# Mutating a minibinder against a DUF4157 domain-containing protein

The target is a DUF4157 domain-containing protein from *Sorangium cellulosum*.

Target sequence: MPGRPLFPAEFELATRVFMATLPYPKIFITPLTGLQSRPFTSTVPPLVAGCVPLAYTINVGLNGFIHGMDTVQPATLVHELTHVWQGAHRLISSQYMWESIAHQAMGWIRGTDHYRYVPGQSWSSYNVEQQASIVEDWFARGERTDDPLYRYIRDDIRSLLWFF

Starting binder, 91 residues: DLQYAINFLKEVLEEMKELKGASKEELEDLLNWLEMMAGIMAVPVANVGALAEALKGSPLDEAIQKEYRQHQEAYKILKQIIEEVRKLIAQ

Co-folded model of the target and the binder:
């Protein structure tokens, strides 16, 4: 199933949160779903040897694919876009996928929410799912600059521009 | 450096060996997802291996060789997790 680029409203939402830190031309939405019908983000590998993916797919299920995640599950879109950010800002972007696979599998085994975090710790101390949950929560709580979570958006997410 | 992910995958493997109470249908859903993940991750492992060969003898050689070995180990553990799920389904 071929993917589609972000719809204009999805793009507006993404740029409002992430500004110029995402590789927007490489982001594609698909109708696929992951474990327990949950959305997930994956890399499309390069055609030749290299660590930079050709694309990122955000697999959101049919409803979000057709109607737009900005309407269907906007906070979930922010969560998955954070995984694109994690891939784009690592030298070996596949590293985030190994971490995500491990945490999702353990969550399945234990029936637990591996996305929970204690605010106030350093960004680098959080695992990849906790990082995505922080950004999601900041968005869902109103995108306010007086939110204690805003420092992670200002100081970590928005500090690294994406360059060609 | 994948060591954190490798250690956590090892924990997943050990807890999978002790898993109780999951239905066959739940285990088959997990198996399908894990096999999809293995298919997706096989390509990055091969790409890091090709990068390690291309950078042999360079200033990055040691670092990329370590990265390649870590990718290979993570993949091996994922395959072991898949085998444990298959054993549980077969019970």
């Amino acid at each position: 199933m071929p993917g589609r680029p972000l719809f204009p409203a999805e793009f507006e939402l993404a740029t409002r949160v992430f500004m110029a830190t995402l590789p927007y031309p490489k982001i594609f939405i698909t109708p696929l779903t992951g474990l327990q019908s949950r959305p997930f983000t994956s890399t499309v590998p390069p055609l030749v040897a290299g660590c930079v993916p050709l694309a990122y797919t955000i697999n959101v299920g049919l409803n979000g694919f057709i109607h737009g995640m900005d309407t269907v599950q906007p906070a979930t879109l922010v969560h998955e876009l954070t995984h694109v950010w994690q891939g784009a800002h690592r030298l070996i972007s596949s590293q985030y996928m190994w971490e995500s696979i491990a945490h999702q599998a353990m969550g399945w085994i234990r029936g637990t929410d591996h996305y929970r975090y204690v605010p106030g710790q350093s960004w680098s101390s959080y695992n990849v799912e906790q990082q995505a949950s922080i950004v999601e929560d900041w968005f869902a709580r109103g995108e306010r600059t007086d939110d204690p979570l805003y420092r992670y958006i200002r100081d970590d997410i928005r500090s690294l521009l994406w360059f060609f | 450096d994948l060591q954190y992910a490798i250690n956590f995958l090892k924990e997943v493997l050990e807890e999978m060996k002790e898993l109780k109470g999951a239905s066959k249908e739940e285990l088959e859903d997990l198996l399908n997802w894990l096999e999809m993940m293995a298919g997706i991750m096989a390509v990055p492992v091969a790409n890091v291996g090709a990068l390690a060969e291309a950078l042999k003898g360079s200033p990055l050689d040691e670092a990329i060789q370590k990265e390649y070995r870590q990718h290979q180990e993570a993949y091996k553990i994922l395959k072991q997790i898949i085998e444990e799920v298959r054993k549980l389904i077969a019970q």

All structures and binding effects here are computed predictions, not experimental measurements.

## The binder's second helix and its neighbours

Scoring W33Y suggests about the same predicted binding as the starting design. In binder helix 2, W33 lies against the target's G34, L35, I101, Q104 and A105. Tyrosine lets go of I101 and A105 but holds the rest, so a smaller aromatic ring appears sufficient. The starting design remains the running best.

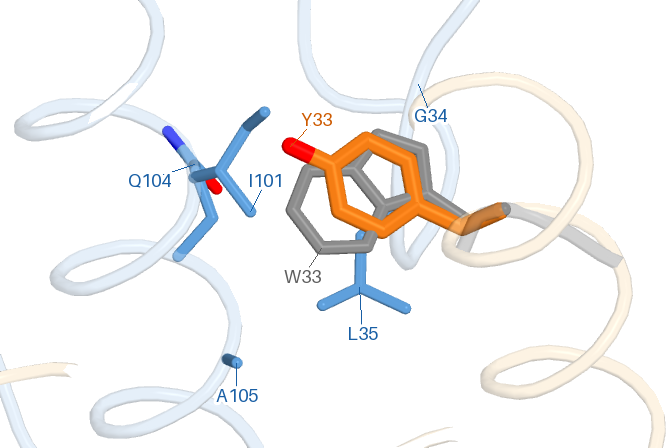
W33Y beside target G34, L35, I101, Q104 and A105, with the old side chain gray, the new one orange and target residues blue. Each close-up shows one of several predicted models, with close polar atoms joined by dashes; the text follows the consensus of the predictions, so the two can differ.

If N47H/I64M is engineered into the binder, the target is expected to find it a similar partner. In helix 2, histidine keeps asparagine's contact with target P46, adds P45 and hydrogen-bonds to the G50 backbone. In helix 3, methionine rests on target I92, which isoleucine only grazed. Binder A50 meanwhile leaves target A49, and neither mutation is kept.

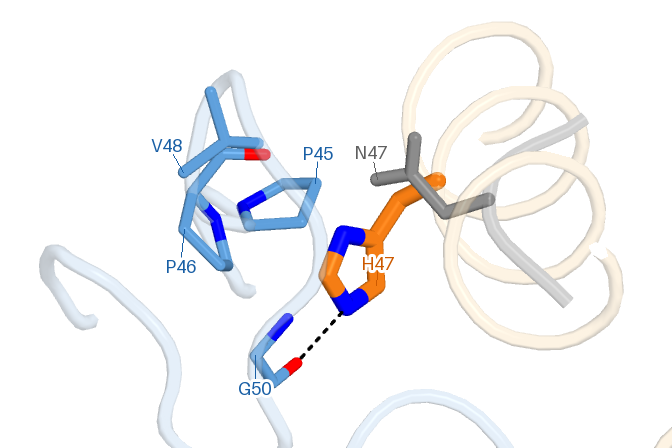
N47H with target P45, P46, V48 and G50.

For L30M/L51V, the predicted verdict is neutral for binding. Both positions lie in helix 2. Methionine preserves leucine's contacts with target L35 and W108 and adds A105, while valine settles against target G50 and C51. Elsewhere, binder E67 loses its hydrogen bond to target Q95 and binder D1 gains one. These trades may cancel, and the pair is dropped.

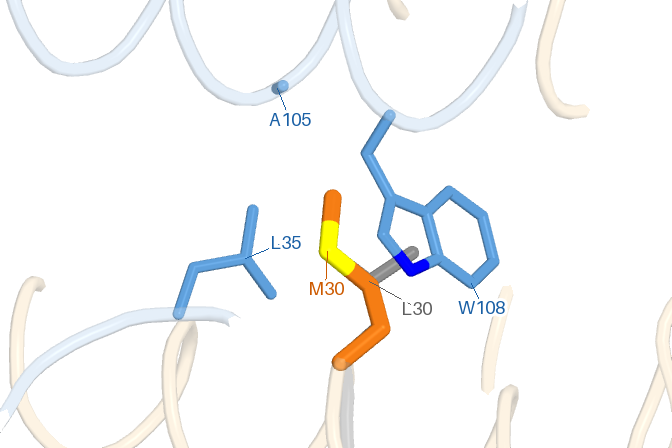
L30M with target L35, A105 and W108.

As far as predicted binding goes, A5R/M37I/M41R is severely detrimental. No reliable bound structure emerges, so only the old contacts can guide us. A5, in helix 1, sat against target W98 and E99, while the helix 2 methionines together covered target F40, M97, W98 and I101. Forcing charged arginine into that hydrophobic patch is a plausible cause, but no mutation is isolated. All are discarded.

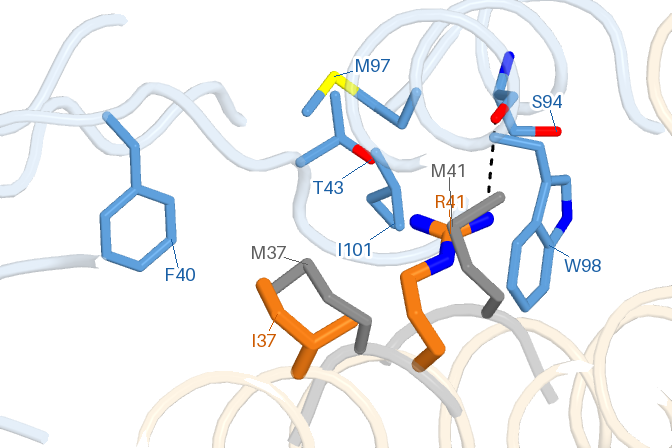
M41R and M37I with target F40, T43, S94, M97, W98 and I101.

When you put E26K into the binder, predicted affinity holds. Glutamate and lysine at this helix 2 position both just brush target W108, which probably explains why reversing the charge matters so little. The running best is unchanged.

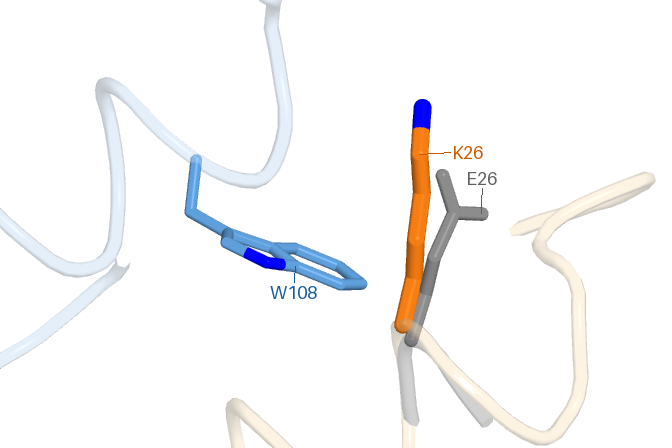
E26K with target W108.

## The target helix from W98 to R110

Scoring V12Y/A74V suggests little change in predicted binding. In helix 1, tyrosine extends valine's contacts with target A105 and M106 to I109, but binder E15 loses its packing against M106 and I109. In helix 3, valine touches target W98 as alanine did. The added bulk seems mainly to redistribute contacts, and is not retained.

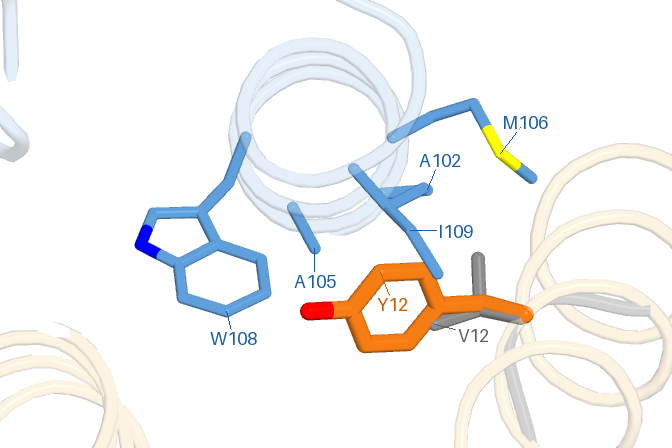
V12Y with target A102, A105, M106, W108 and I109.

With E15F/D29Y/V43A engineered in, the binder is predicted to be an essentially unchanged partner. In helix 1, phenylalanine keeps glutamate's contact with target I109 but gives up M106 and the salt bridge to R110. In helix 2, position 29 stays marginal near target L35, and alanine still meets target P45. The salt bridge looks dispensable in this combination, which is set aside.

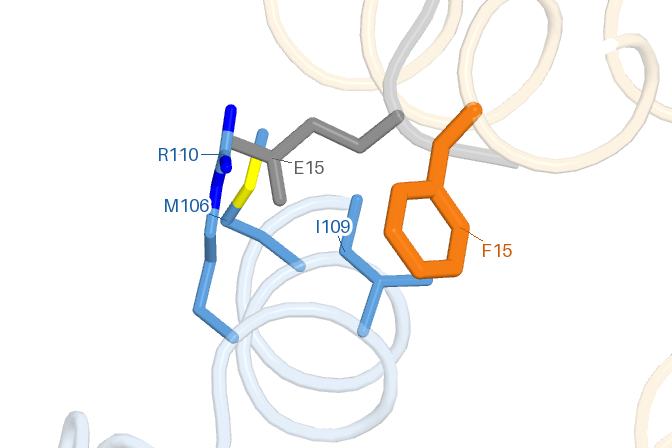
E15F with target M106, I109 and R110.

The computed verdict on A74S is neutral. Serine touches target W98 from helix 3, as alanine and valine did, so this position seems to accept small side chains even when mildly polar. Alanine stays.

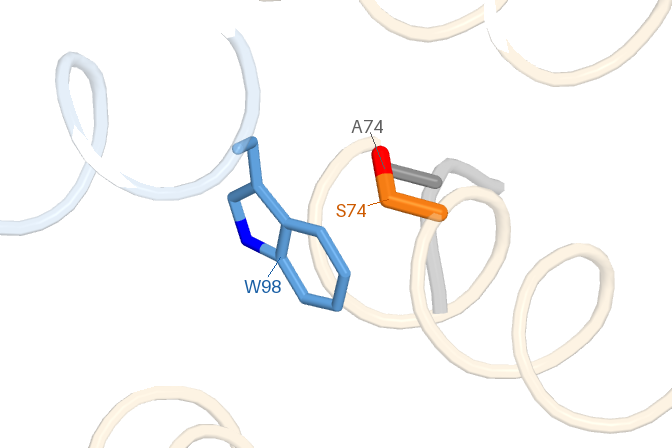
A74S with target W98.

## Aromatic side chains across the interface

For predicted binding, W33K is detrimental. Of the target residues that tryptophan covered, lysine keeps only L35, and binder M37 and I40 lose their contacts with target F40 and M97, respectively. Since tyrosine was tolerated here, the site probably wants a broad ring that a thin, charged chain cannot replace. Tryptophan stays.

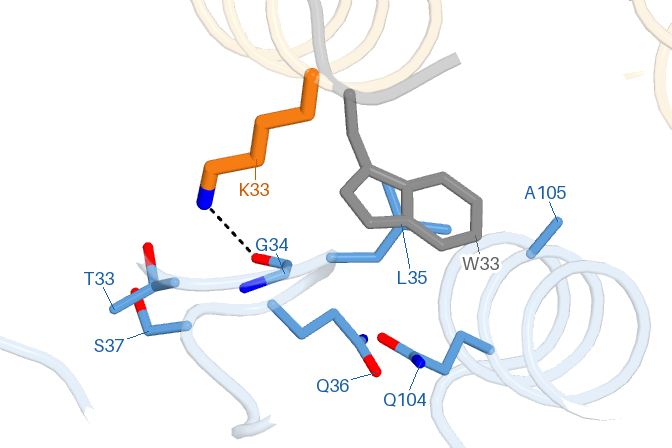
W33K with target T33, G34, L35, Q36, S37, Q104 and A105.

When you put A5V/P44S into the binder, predicted affinity rises. Valine contacts target W98 and E99 just as alanine did. In helix 2, proline rested on target S94, whereas serine only skims T43, P45 and S94. The contacts do not explain the gain, although removing a rigid proline could let the helix settle differently. This mutant becomes the running best.

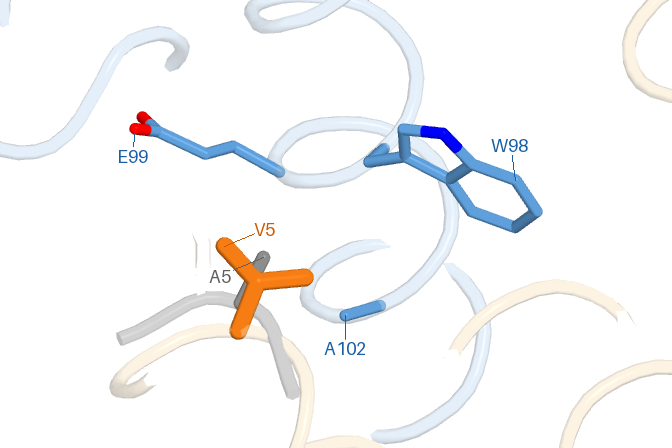
A5V with target W98, E99 and A102.

Scoring V5A/F8V/V43P suggests better predicted binding than the new running best. The restored alanine touches target E99 but not W98. At position 8 in helix 1, valine keeps phenylalanine's contacts with target A102 and M106 and releases H103, which binder Y4 picks up. Proline takes over valine's contact with target P45, and binder E11 gains a salt bridge to target R110.

Trimming the ring may help helix 1 seat itself, though the credit cannot be divided. This mutant is carried forward, with S44 still in place.

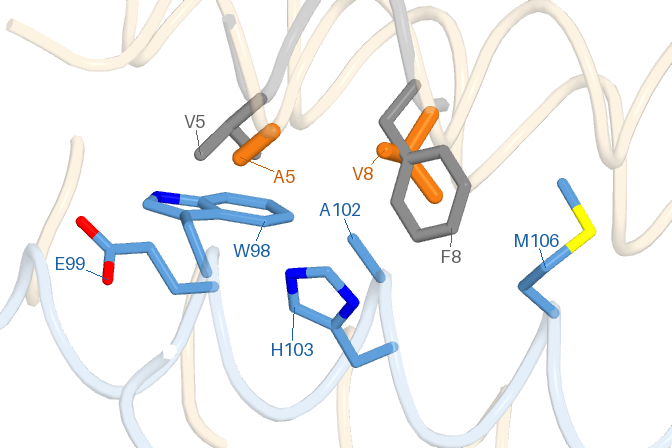
F8V and V5A with target W98, E99, A102, H103 and M106.

If E11F/Y75E is built into this binder, the target is expected to hold it about as tightly. Phenylalanine retains target M106 and lies against R110, but the salt bridges from binder E11 and E15 both disappear. In helix 3, glutamate touches target W98 as tyrosine did. New packing may offset the lost charge pairing, and the running best stands.

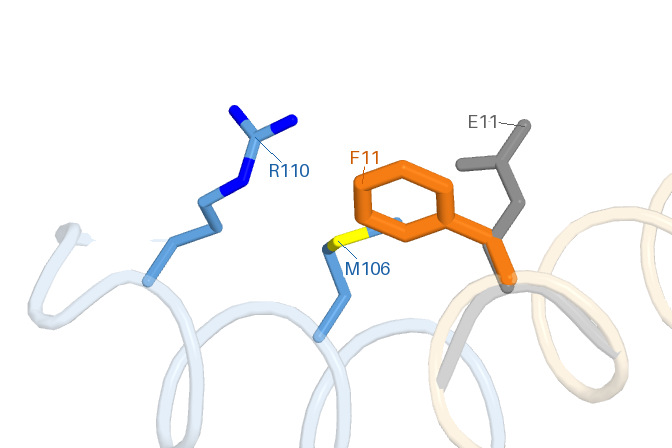
E11F with target M106 and R110.

## The target loop from T43 to C51 and the patch beside it

For L9V/L51P, the predicted verdict is strongly destabilizing for binding. In helix 1, valine retains leucine's contact with target A102 but falls short of W98. Proline hardly reaches target A49, G50 and C51, where leucine made contact, and binder N47 comes off target P45 and P46. Proline lacks a backbone NH and may distort helix 2, but the lost W98 contact could matter too. Both leucines stay.

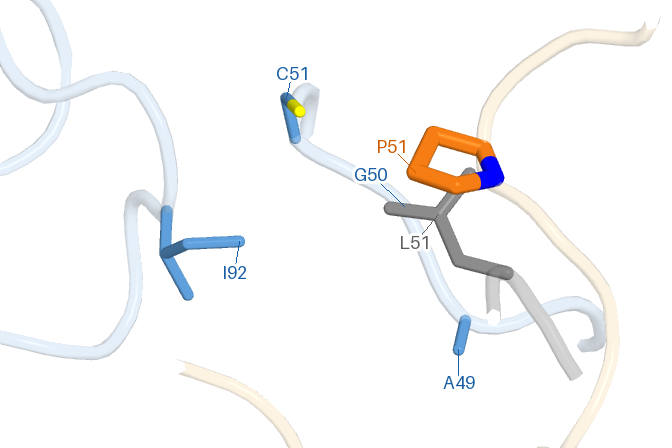
L51P with target A49, G50, C51 and I92.

As far as predicted binding goes, S44N is beneficial. Where serine made only glancing contact, asparagine hydrogen-bonds to both the backbone and side chain of target T43 and fits against P45 and S94. Its longer reach and its amide, which can donate and accept hydrogen bonds, probably suit this polar spot. The gain belongs to this one mutation, which joins the running best.

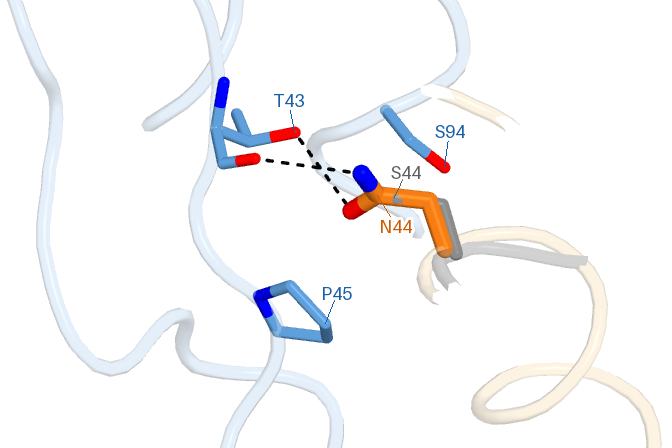
S44N with target T43, P45 and S94.

When you put L9M/M41G/N44K into the binder, predicted affinity falls sharply. Methionine preserves leucine's contacts with target W98 and A102. Glycine at 41 loses target I101 and scarcely meets M97 and W98. Lysine keeps the bond to the target's T43 backbone and reaches M97, but loses the T43 side-chain bond and P45. Glycine is a likely culprit, since it leaves a hydrophobic gap and favors helices poorly, but lysine may contribute. None is kept.

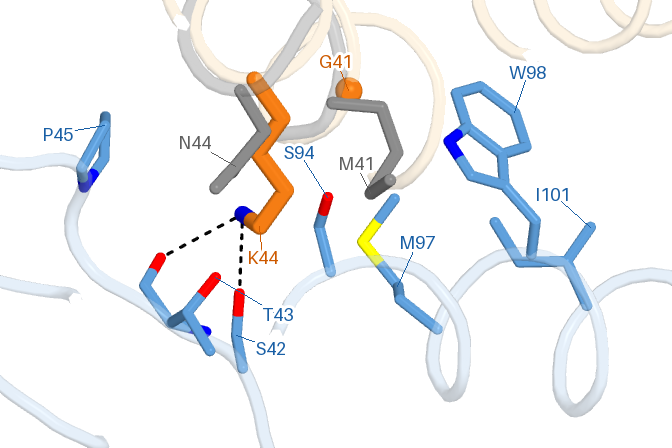
N44K and M41G with target S42, T43, P45, S94, M97, W98 and I101.

Scoring A50E suggests unchanged predicted binding. Alanine in helix 2 rests on target A49, and glutamate barely does. That contact probably contributes little, and the running best keeps alanine.

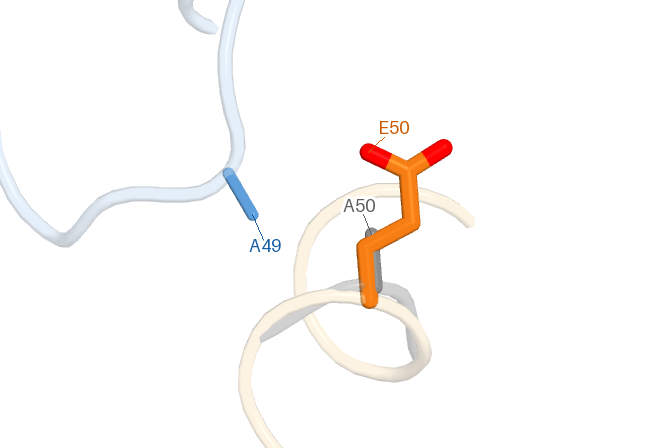
A50E with target A49.

## What this target wants from a binder

The best design overall is the mutant that introduced S44N. It differs from the start by F8V/V43P/P44N, has a confidently modelled interface and is predicted to bind far better.

Final binder: DLQYAINVLKEVLEEMKELKGASKEELEDLLNWLEMMAGIMAPNVANVGALAEALKGSPLDEAIQKEYRQHQEAYKILKQIIEEVRKLIAQ

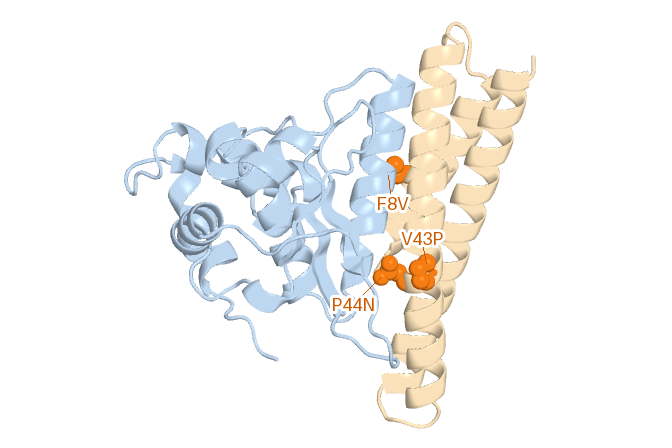
The final complex, with the target pale blue, the binder pale orange and side chains that differ from the start as orange spheres.

The predictions favor broad hydrophobic coverage of the target's helix. Binder L2, L9, M41, H71, A74, Y75 and L78 surround target W98, while binder M37 and M41 cover target I101. Binder position 33 suits an aromatic ring, either tryptophan or tyrosine, and valine is enough at position 8 against target A102 and M106.

At the target's loop, they favor asparagine at binder position 44 to hydrogen-bond with target T43, and accommodate proline at 43 against target P45. Binder positions 26, 50 and 74 tolerate the substitutions tried, and the salt bridges to target R110 appear replaceable.

The clearest thing to avoid is lysine at binder position 33. The predictions also argue for keeping M41 and the leucines at 9 and 51: arginine or glycine at 41, valine at 9 and proline at 51 each appear in mutants modelled to bind far worse, though always alongside other mutations.